Q: The target is a response regulator from an unclassified Flavobacterium, possibly just one domain of it, and the binder is a 93-residue miniprotein.

Target: MLKKRSVILLIDDDSVIDFLHKKLLIRAGITDPIITLYNGKTAIDELLKLNNQLNENDTILALLDINMPVLDGWGFLQELAVINSSLKFKLELFIVSSSSNPDDIIKSKSNPYVIDYLNKPLTSENIIKYLL

Starting binder: DDEEQKAMLRKRLEALRPEVKKFNRLYGKFVDKAYRRGDLEEIDEEYTAKAAERAIRAGRKEKSEGEDLHRFRQLVNYARSLREVIADLEAEQ

Folding the sequences together gives this model.
């Protein structure tokens, strides 16, 4: 039985990766709405927009890339810390990155808003194990 | 549109072939007798899993070999995910 979310956010500036991940989620049986966002700024704007529409019974899954233009993944997490107390819904956030740098992994896992770090690109196995 | 996106996935997949071939040579015969001859054009998931296991065992002695193994696994997983989605899109036609 798949965990149900109100919305899934794919936050990555690589549109090919966004499309790949969207199709892999659908392949795994996800039927929840999927929104793609190409930088941290538009992702923060979308969270605020969703906050006007959703409530405490809603859960959002966010898959966050680190390296993006305008506002990167770290900048997104900084802005999230500012607005988090005003968010009504539950946010389940994973970093999805191609970095092999141990410092990025440690920084990701020590961030209070990040559930875990996953290697990009996602695989069917990773989606089943960590996201469903 | 799906045809444009499928074309971009195929382009991304083709870009991985040289990288896989390079790592194949680094990790020796257990990965690819057929691949070195050019007989194998696609990454075989079962074959690459065995190759990755052997490469992990061989690479535990040095940091740079560990980083190469990690990158090889990423390339294999990337190619697998790309092929799965491409196949799904082709079946929808």
């Amino acid at each position: 039985m798949l965990k149900k979310r109100s919305v899934i956010l794919l936050i990555d500036d690589d549109s090919v990766i966004d499309f790949l991940h969207k199709k892999l989620l659908i392949r795994a049986g996800i039927t929840d709405p999927i929104i793609t966002l190409y930088n941290g700024k538009t992702a923060i704007d979308e969270l605020l927009k969703l906050n006007n529409q959703l409530n405490e019974n809603d859960t959002i899954l966010a898959l966050l890339d680190i390296n993006m233009p305008v506002l990167d993944g770290w900048g997104f997490l900084q802005e999230l810390a500012v607005i988090n107390s005003s968010l009504k819904f539950k946010l389940e956030l994973f970093i999805v990155s191609s970095s092999s740098n141990p410092d990025d992994i440690i920084k990701s896992k020590s961030n209070p808003y990040v559930i875990d770090y996953l290697n990009k690109p996602l695989t069917s196995e990773n989606i089943i194990k960590y996201l469903l | 549109d799906d045809e444009e996106q499928k074309a971009m996935l195929r382009k991304r997949l083709e870009a991985l072939r040289p990288e896989v071939k390079k790592f194949n040579r680094l990790y020796g015969k257990f990965v690819d007798k057929a691949y070195r001859r050019g007989d194998l054009e696609e990454i075989d998931e079962e074959y690459t899993a065995k190759a990755a296991e052997r490469a992990i065992r061989a690479g535990r002695k040095e940091k740079s070999e560990g980083e190469d193994l990690h990158r090889f696994r990423q390339l294999v997983n990337y190619a697998r995910s790309l092929r799965e989605v491409i196949a799904d899109l082709e079946a929808e036609q």

How does the binder sit?

A: All structures and outcomes here are computed predictions, not assay results. Binder helix 4 lays Y78, S81, L82, V85 and L89 across a largely hydrophobic target patch that includes I17, F19, L20 and L24, while its E84 and D88 form salt bridges with target R27. Binder helix 1 lies against target D14, V16 and F19.

Q: Taking this as the parent sequence, what do the binder mutations D2K and R12E do?

A: D2 has no steady contact, while R12 pairs with target D14 and packs against V16. Predicted affinity is about the same. E12 keeps the V16 contact, and binder M8 picks up target F19. Losing the salt bridge appears tolerable in this setting.

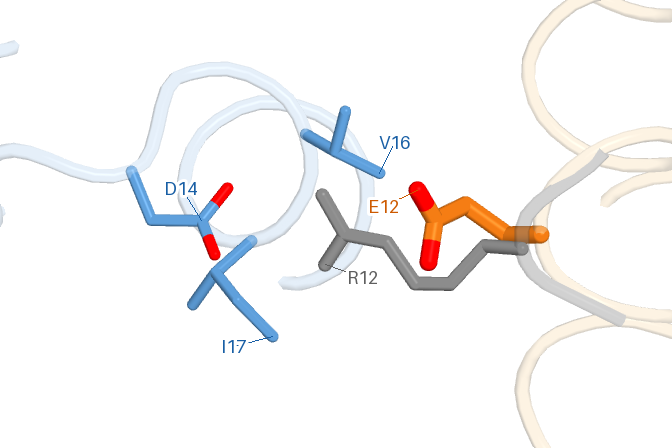
R12E beside target D14, V16 and I17, with the old side chain in gray, the new one in orange and target residues in blue. Only one of the repeated predictions is pictured each time, with dashes for its possible hydrogen bonds; a bond that most other predictions lack is treated as absent in the text.

Q: What about R12Q, Q74R and E84R?

A: R12 pairs with target D14, Q74 hydrogen-bonds to the backbone of target S98, and E84 engages target R27 and S124. The modelled interaction gets weaker. Q12 loses its salt bridge, R74 rests on target N119 instead, and R84 puts a positive charge near R27. Repulsion may contribute, though the three effects cannot be separated.

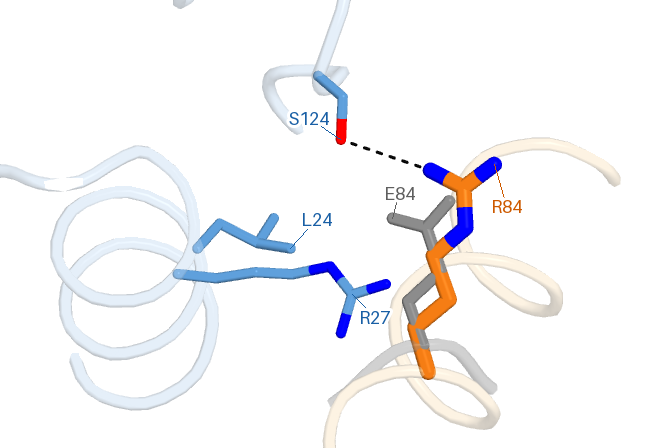
E84R with target L24, R27 and S124.

Q: And D2W, N77S and L89F?

A: D2 has no stable partner, N77 rests on target T123, and L89 on target F19. Predicted affinity decreases sharply. W2 finds no partner, S77 only grazes T123, and F89 stays on F19. Binder S81 loses target L24 and E84 loses its salt bridge, so helix 4 may be seated less well.

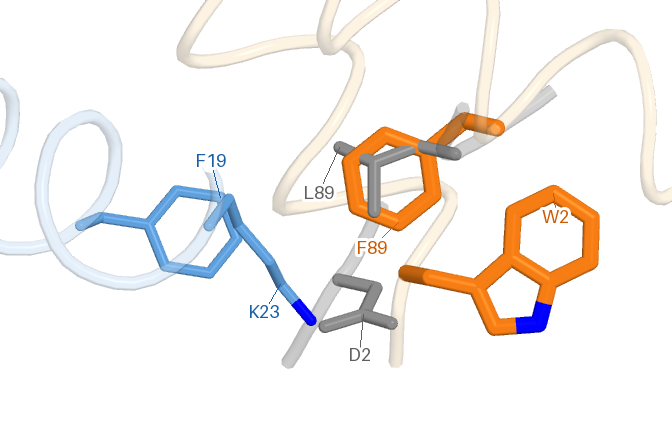
L89F and D2W with target F19 and K23.

Q: How do R12I, N77L and E84D fare?

A: The original residues contact target D14 and V16, T123, and R27 and S124, respectively. This design is far inferior by the score. I12 keeps only V16, L77 adds target P121, and the shorter D84 touches R27 without a salt bridge or the S124 hydrogen bond. Losing polar anchors on both helices at once may be the cost.

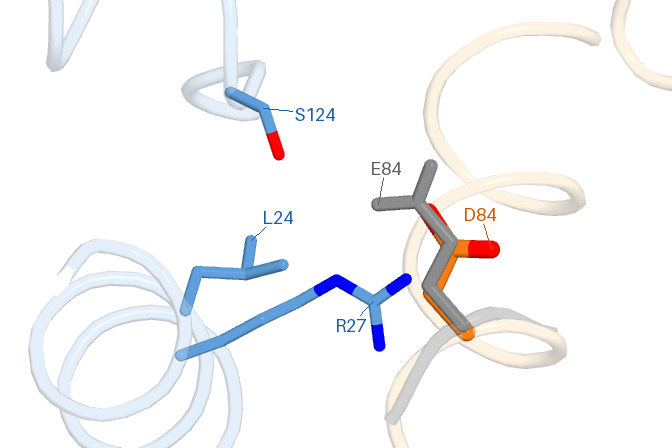
E84D with target L24, R27 and S124.

Q: What happens with Q5G and M8A?

A: Q5 lies against target F19 and M8 against target V16. Predicted affinity increases, and this becomes the parent sequence. G5 hardly reaches F19 and A8 still meets V16. Binder D2 now forms a salt bridge with target K23, L9 reaches target L20, and L89 reaches K23. Less bulk probably lets helix 1 settle closer.

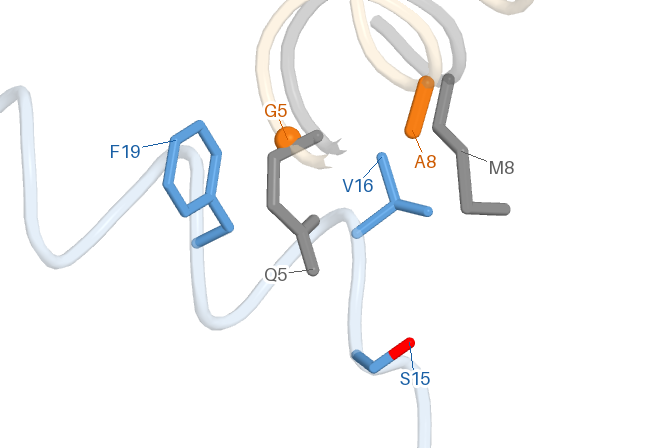
M8A and Q5G with target S15, V16 and F19.

Q: From that parent, what do G5Q and R12Q do?

A: G5 skims target F19, and R12 holds target D14 and V16. The modelled interaction weakens. Q5 packs against F19 again, Q12 has no lasting contact, and binder D2 and L9 lose target K23 and L20. Glutamine at 5 may push the helix back out, although position 12 could share the blame.

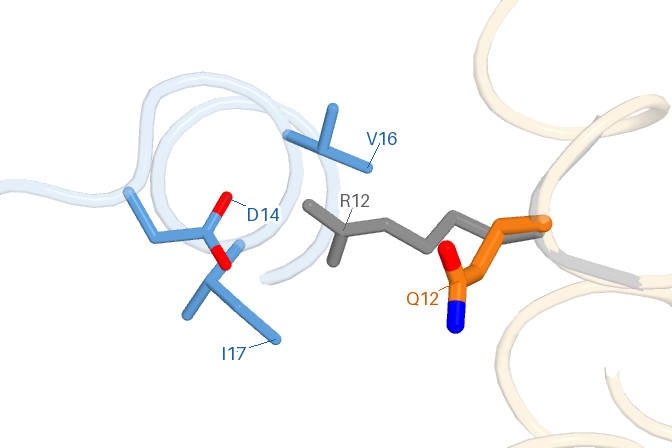
R12Q with target D14, V16 and I17.

Q: What about N77L with S81E?

A: N77 touches target T123, while S81 sits on target L20 and L24 and hydrogen-bonds to the L122 backbone. The score is essentially level. L77 keeps T123, and E81 touches L24 and T123 but approaches the like charge of target E125. Binder R80 gains a salt bridge with E125, perhaps offsetting the losses.

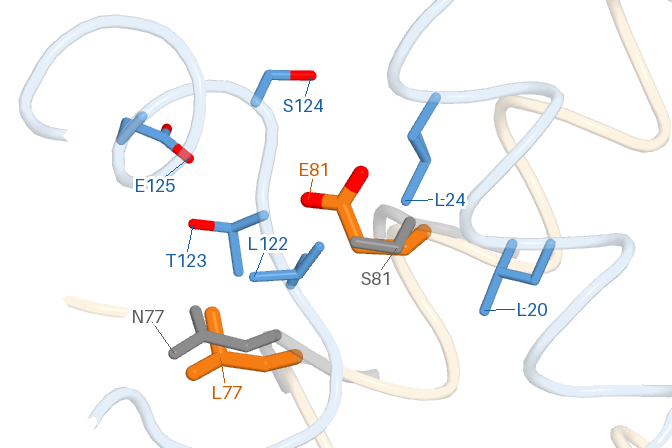
S81E and N77L with target L20, L24, L122, T123, S124 and E125.

Q: And G5V with R12M?

A: G5 is just within reach of target F19, and R12 contacts target D14 and V16. Predicted affinity decreases greatly. No reliable binding pose emerges, so new contacts cannot be read. Crowding at 5 combined with the lost charge at 12 is one possible cause.

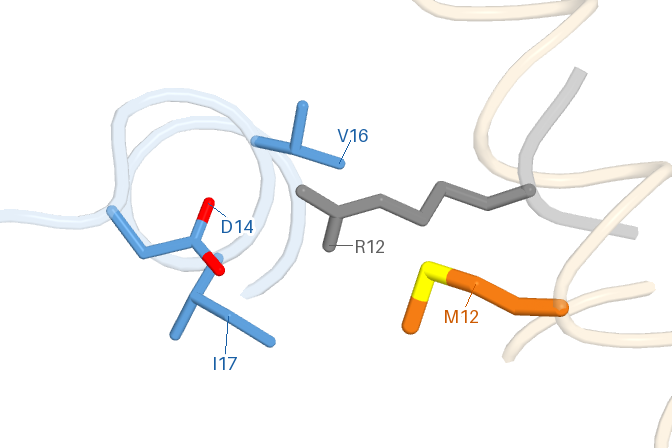
R12M with target D14, V16 and I17.

Q: What follows from K6M and D88Q?

A: K6 brushes target F19, and D88 forms a salt bridge with target R27. The modelled interaction holds steady. M6 remains marginal, while Q88 hydrogen-bonds to R27 and packs against it. Binder E84 also loses hold of R27, so a neutral polar partner seems sufficient for this arginine.

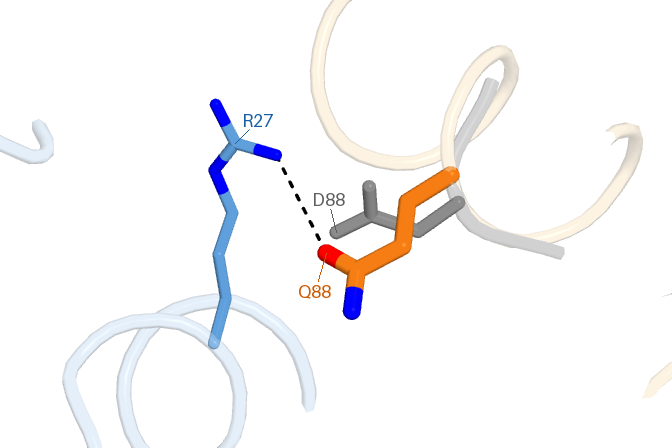
D88Q with target R27.

Q: How about A8R and E84Q?

A: A8 touches target V16, and E84 pairs with target R27 and hydrogen-bonds to S124. Predicted affinity hardly moves. R8 still meets V16, and Q84 keeps everything except the salt bridge. Position 8 apparently accepts a long side chain, and the charge at 84 looks dispensable.

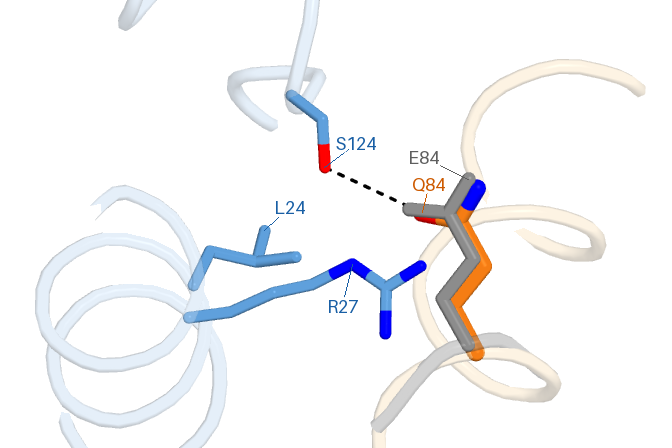
E84Q with target L24, R27 and S124.

Q: What if E84Q comes with F23Y?

A: Binder F23 has no steady target contact, while E84 engages target R27 and S124. The design is comparable by the score. Y23 stays out of the interface, Q84 retains the packing and hydrogen bond, and binder R80 pairs with target E125. Glutamine again seems an adequate substitute.

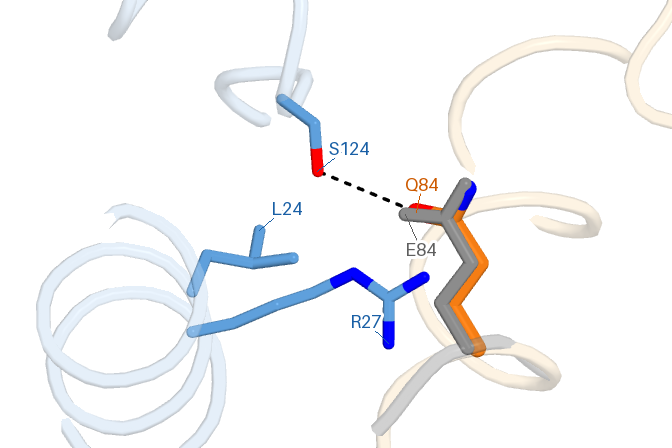
E84Q with target L24, R27 and S124.

Q: What do R12G, E84L and L89F do together?

A: R12 contacts target D14 and V16, E84 target R27 and S124, and L89 target F19 and K23. The modelled interaction gets much weaker, and the binder cannot be placed with confidence. Glycine removes the side chain at 12 and may loosen the helix. L89F has now featured in two large drops, though never alone.

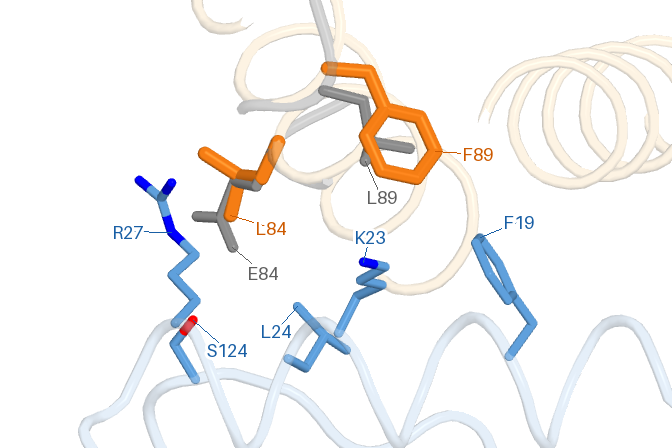
E84L and L89F with target F19, K23, L24, R27 and S124.

Q: And Y47E, N77L and E84L?

A: Y47, on helix 3, makes no steady contact. N77 touches target T123, and E84 holds target R27 and S124. Predicted affinity stays roughly unchanged. E47 has no partner, and the leucines pack against T123 and R27. Packing seems enough here, which suggests that E84L alone does not explain the preceding drop.

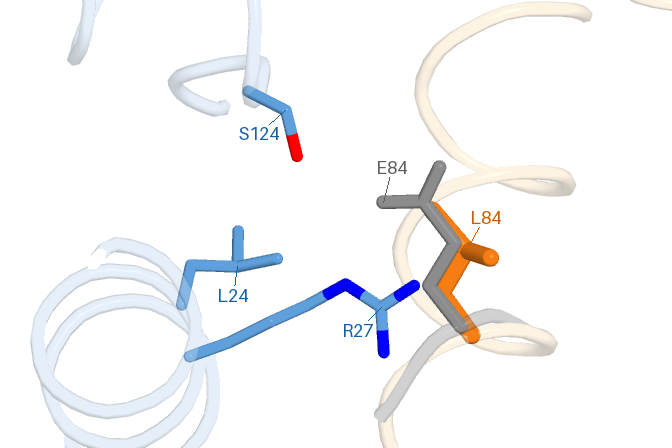
E84L with target L24, R27 and S124.

Q: What about D2I, R12E and S81H?

A: D2 and R12 form salt bridges with target K23 and D14, and S81 sits against target L20, L24 and L122. The design is greatly inferior by the score, with no dependable pose. R12E was tolerated earlier, so losing both helix 1 salt bridges, or fitting a rigid ring at 81, may be the difference.

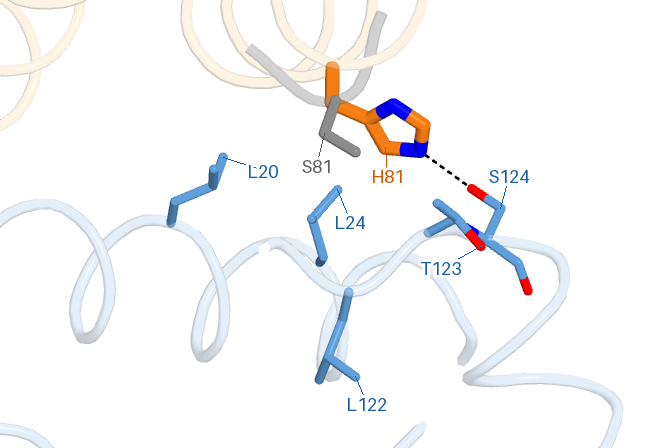
S81H with target L20, L24, L122, T123 and S124.

Q: How do E46S, A49R and S81M fare?

A: E46 and A49, on helix 3, have no steady contacts. S81 touches target L20 and L24 and bonds to the L122 backbone. The modelled interaction gets stronger, making this the parent sequence. M81 gives up that bond but packs against L20, L24 and T123, and binder R80 pairs with target E125. Flexible, nonpolar methionine plausibly fills the patch better. S46 and R49 gain no contacts, though they could help indirectly.

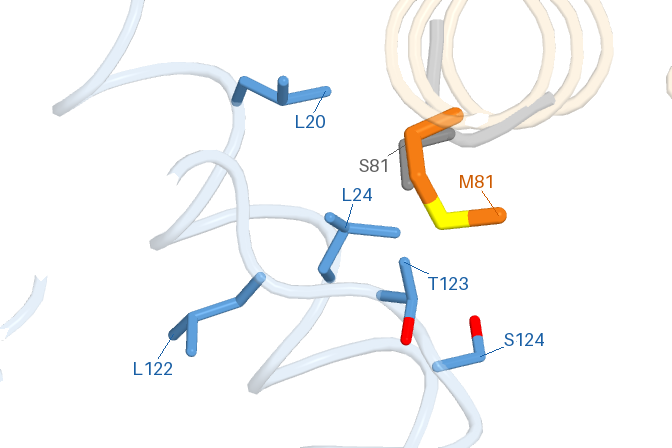
S81M with target L20, L24, L122, T123 and S124.

Q: On this parent, what do R12Y and Q74L do?

A: R12 still holds target D14 and V16, while Q74 only skims target S97, S98 and N119 to P121. Predicted affinity decreases steeply. With no trustworthy pose the cause is uncertain, but tyrosine cannot replace the charge pairing with D14.

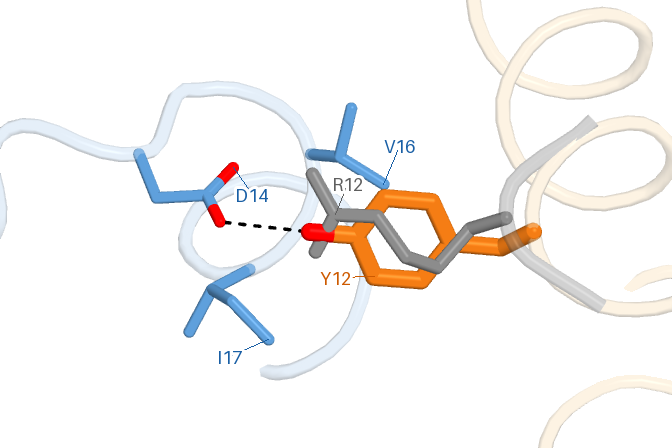
R12Y with target D14, V16 and I17.

Q: And R12Y with E84N?

A: R12 pairs with target D14, and E84 with target R27. Again the modelled interaction is far weaker, and the placement is unresolved. Tyrosine at 12 is the common suspect, especially as position 84 has accepted other neutral residues, but the shorter asparagine may also matter.

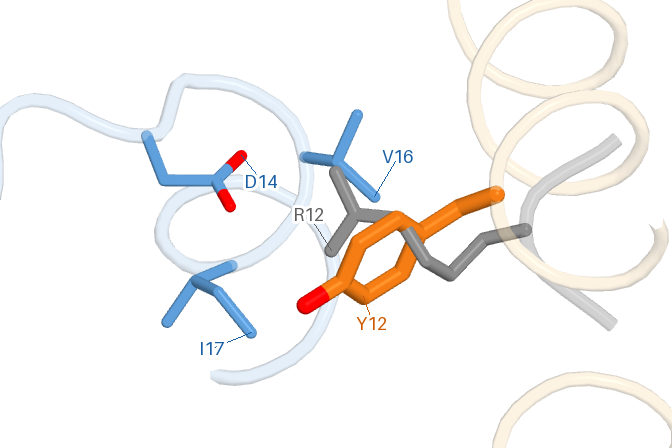
R12Y with target D14, V16 and I17.

Q: What happens with D2W and A8I?

A: D2 forms a salt bridge with target K23, and A8 now only grazes target V16. The design is inferior by the score. W2 has no steady partner, I8 packs against V16, and binder L9 loses target L20. The missing salt bridge, or branched isoleucine nudging helix 1 away, could be responsible.

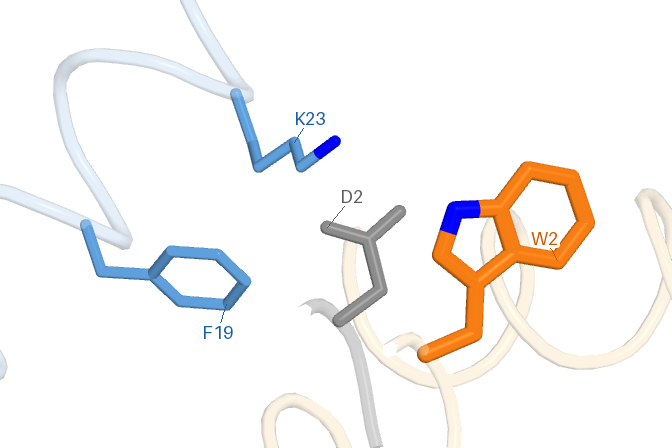
D2W with target F19 and K23.

Q: What about G5Q and K6R?

A: Both G5 and K6 lightly touch target F19. Predicted affinity decreases. Q5 packs against F19 and R6 has no steady contact. Despite gains near binder Q74 and N77, D2 loses target K23, and both L9 and Y78 lose target L20. This echoes the earlier G5Q design and suggests that bulk at 5 displaces helix 1.

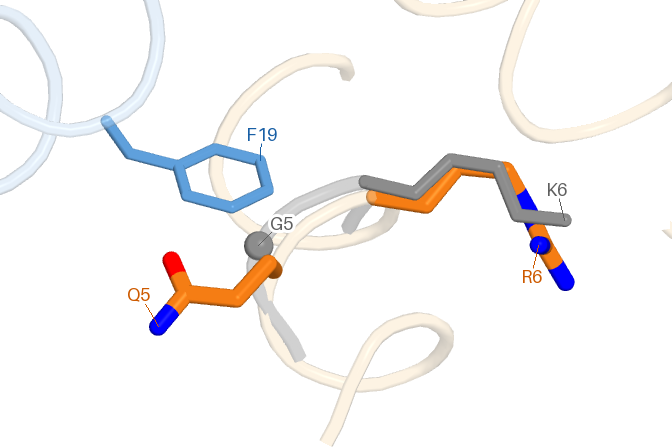
G5Q and K6R with target F19.

Q: Which design is best overall?

A: The one carrying Q5G, M8A, E46S, A49R and S81M. It is far superior to the start by the score, and its interface is predicted with confidence.

Final binder: DDEEGKAALRKRLEALRPEVKKFNRLYGKFVDKAYRRGDLEEIDESYTRKAAERAIRAGRKEKSEGEDLHRFRQLVNYARMLREVIADLEAEQ

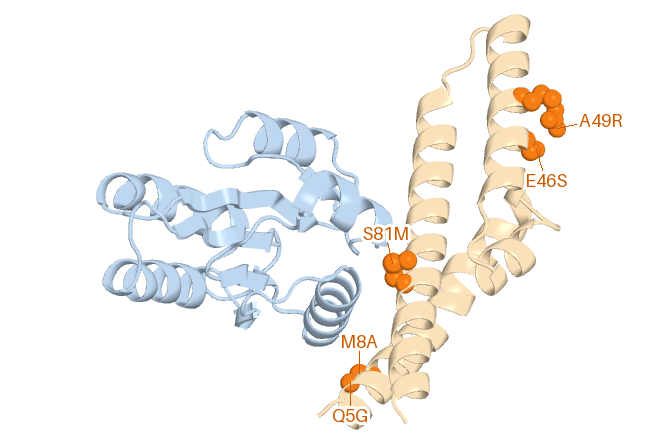
The final complex, with the target in pale blue, the binder in pale orange and side chains that differ from the start as orange spheres.

Q: What does this target want from a binder?

A: The predictions favor nonpolar coverage of target I17, F19, L20 and L24 by binder L9, Y78, M81, L82, V85 and L89, although only 81 and 89 were varied. They also favor glycine at binder position 5, which seems to let L9 reach target L20 and D2 pair with target K23.

Around that core, they favor arginine at binder 12 facing target D14. It is never changed alone, but all but one of the designs replacing it lose predicted affinity. Target R27 is more accommodating, accepting glutamate, glutamine or leucine at binder 84, and aspartate or glutamine at 88. Binder 77 can be asparagine or leucine against target T123.

On the evidence of combined mutations, the things to avoid are bulk at binder 5, tryptophan at 2, aromatic rings at 12, 81 or 89, and a positive or shortened side chain at 84.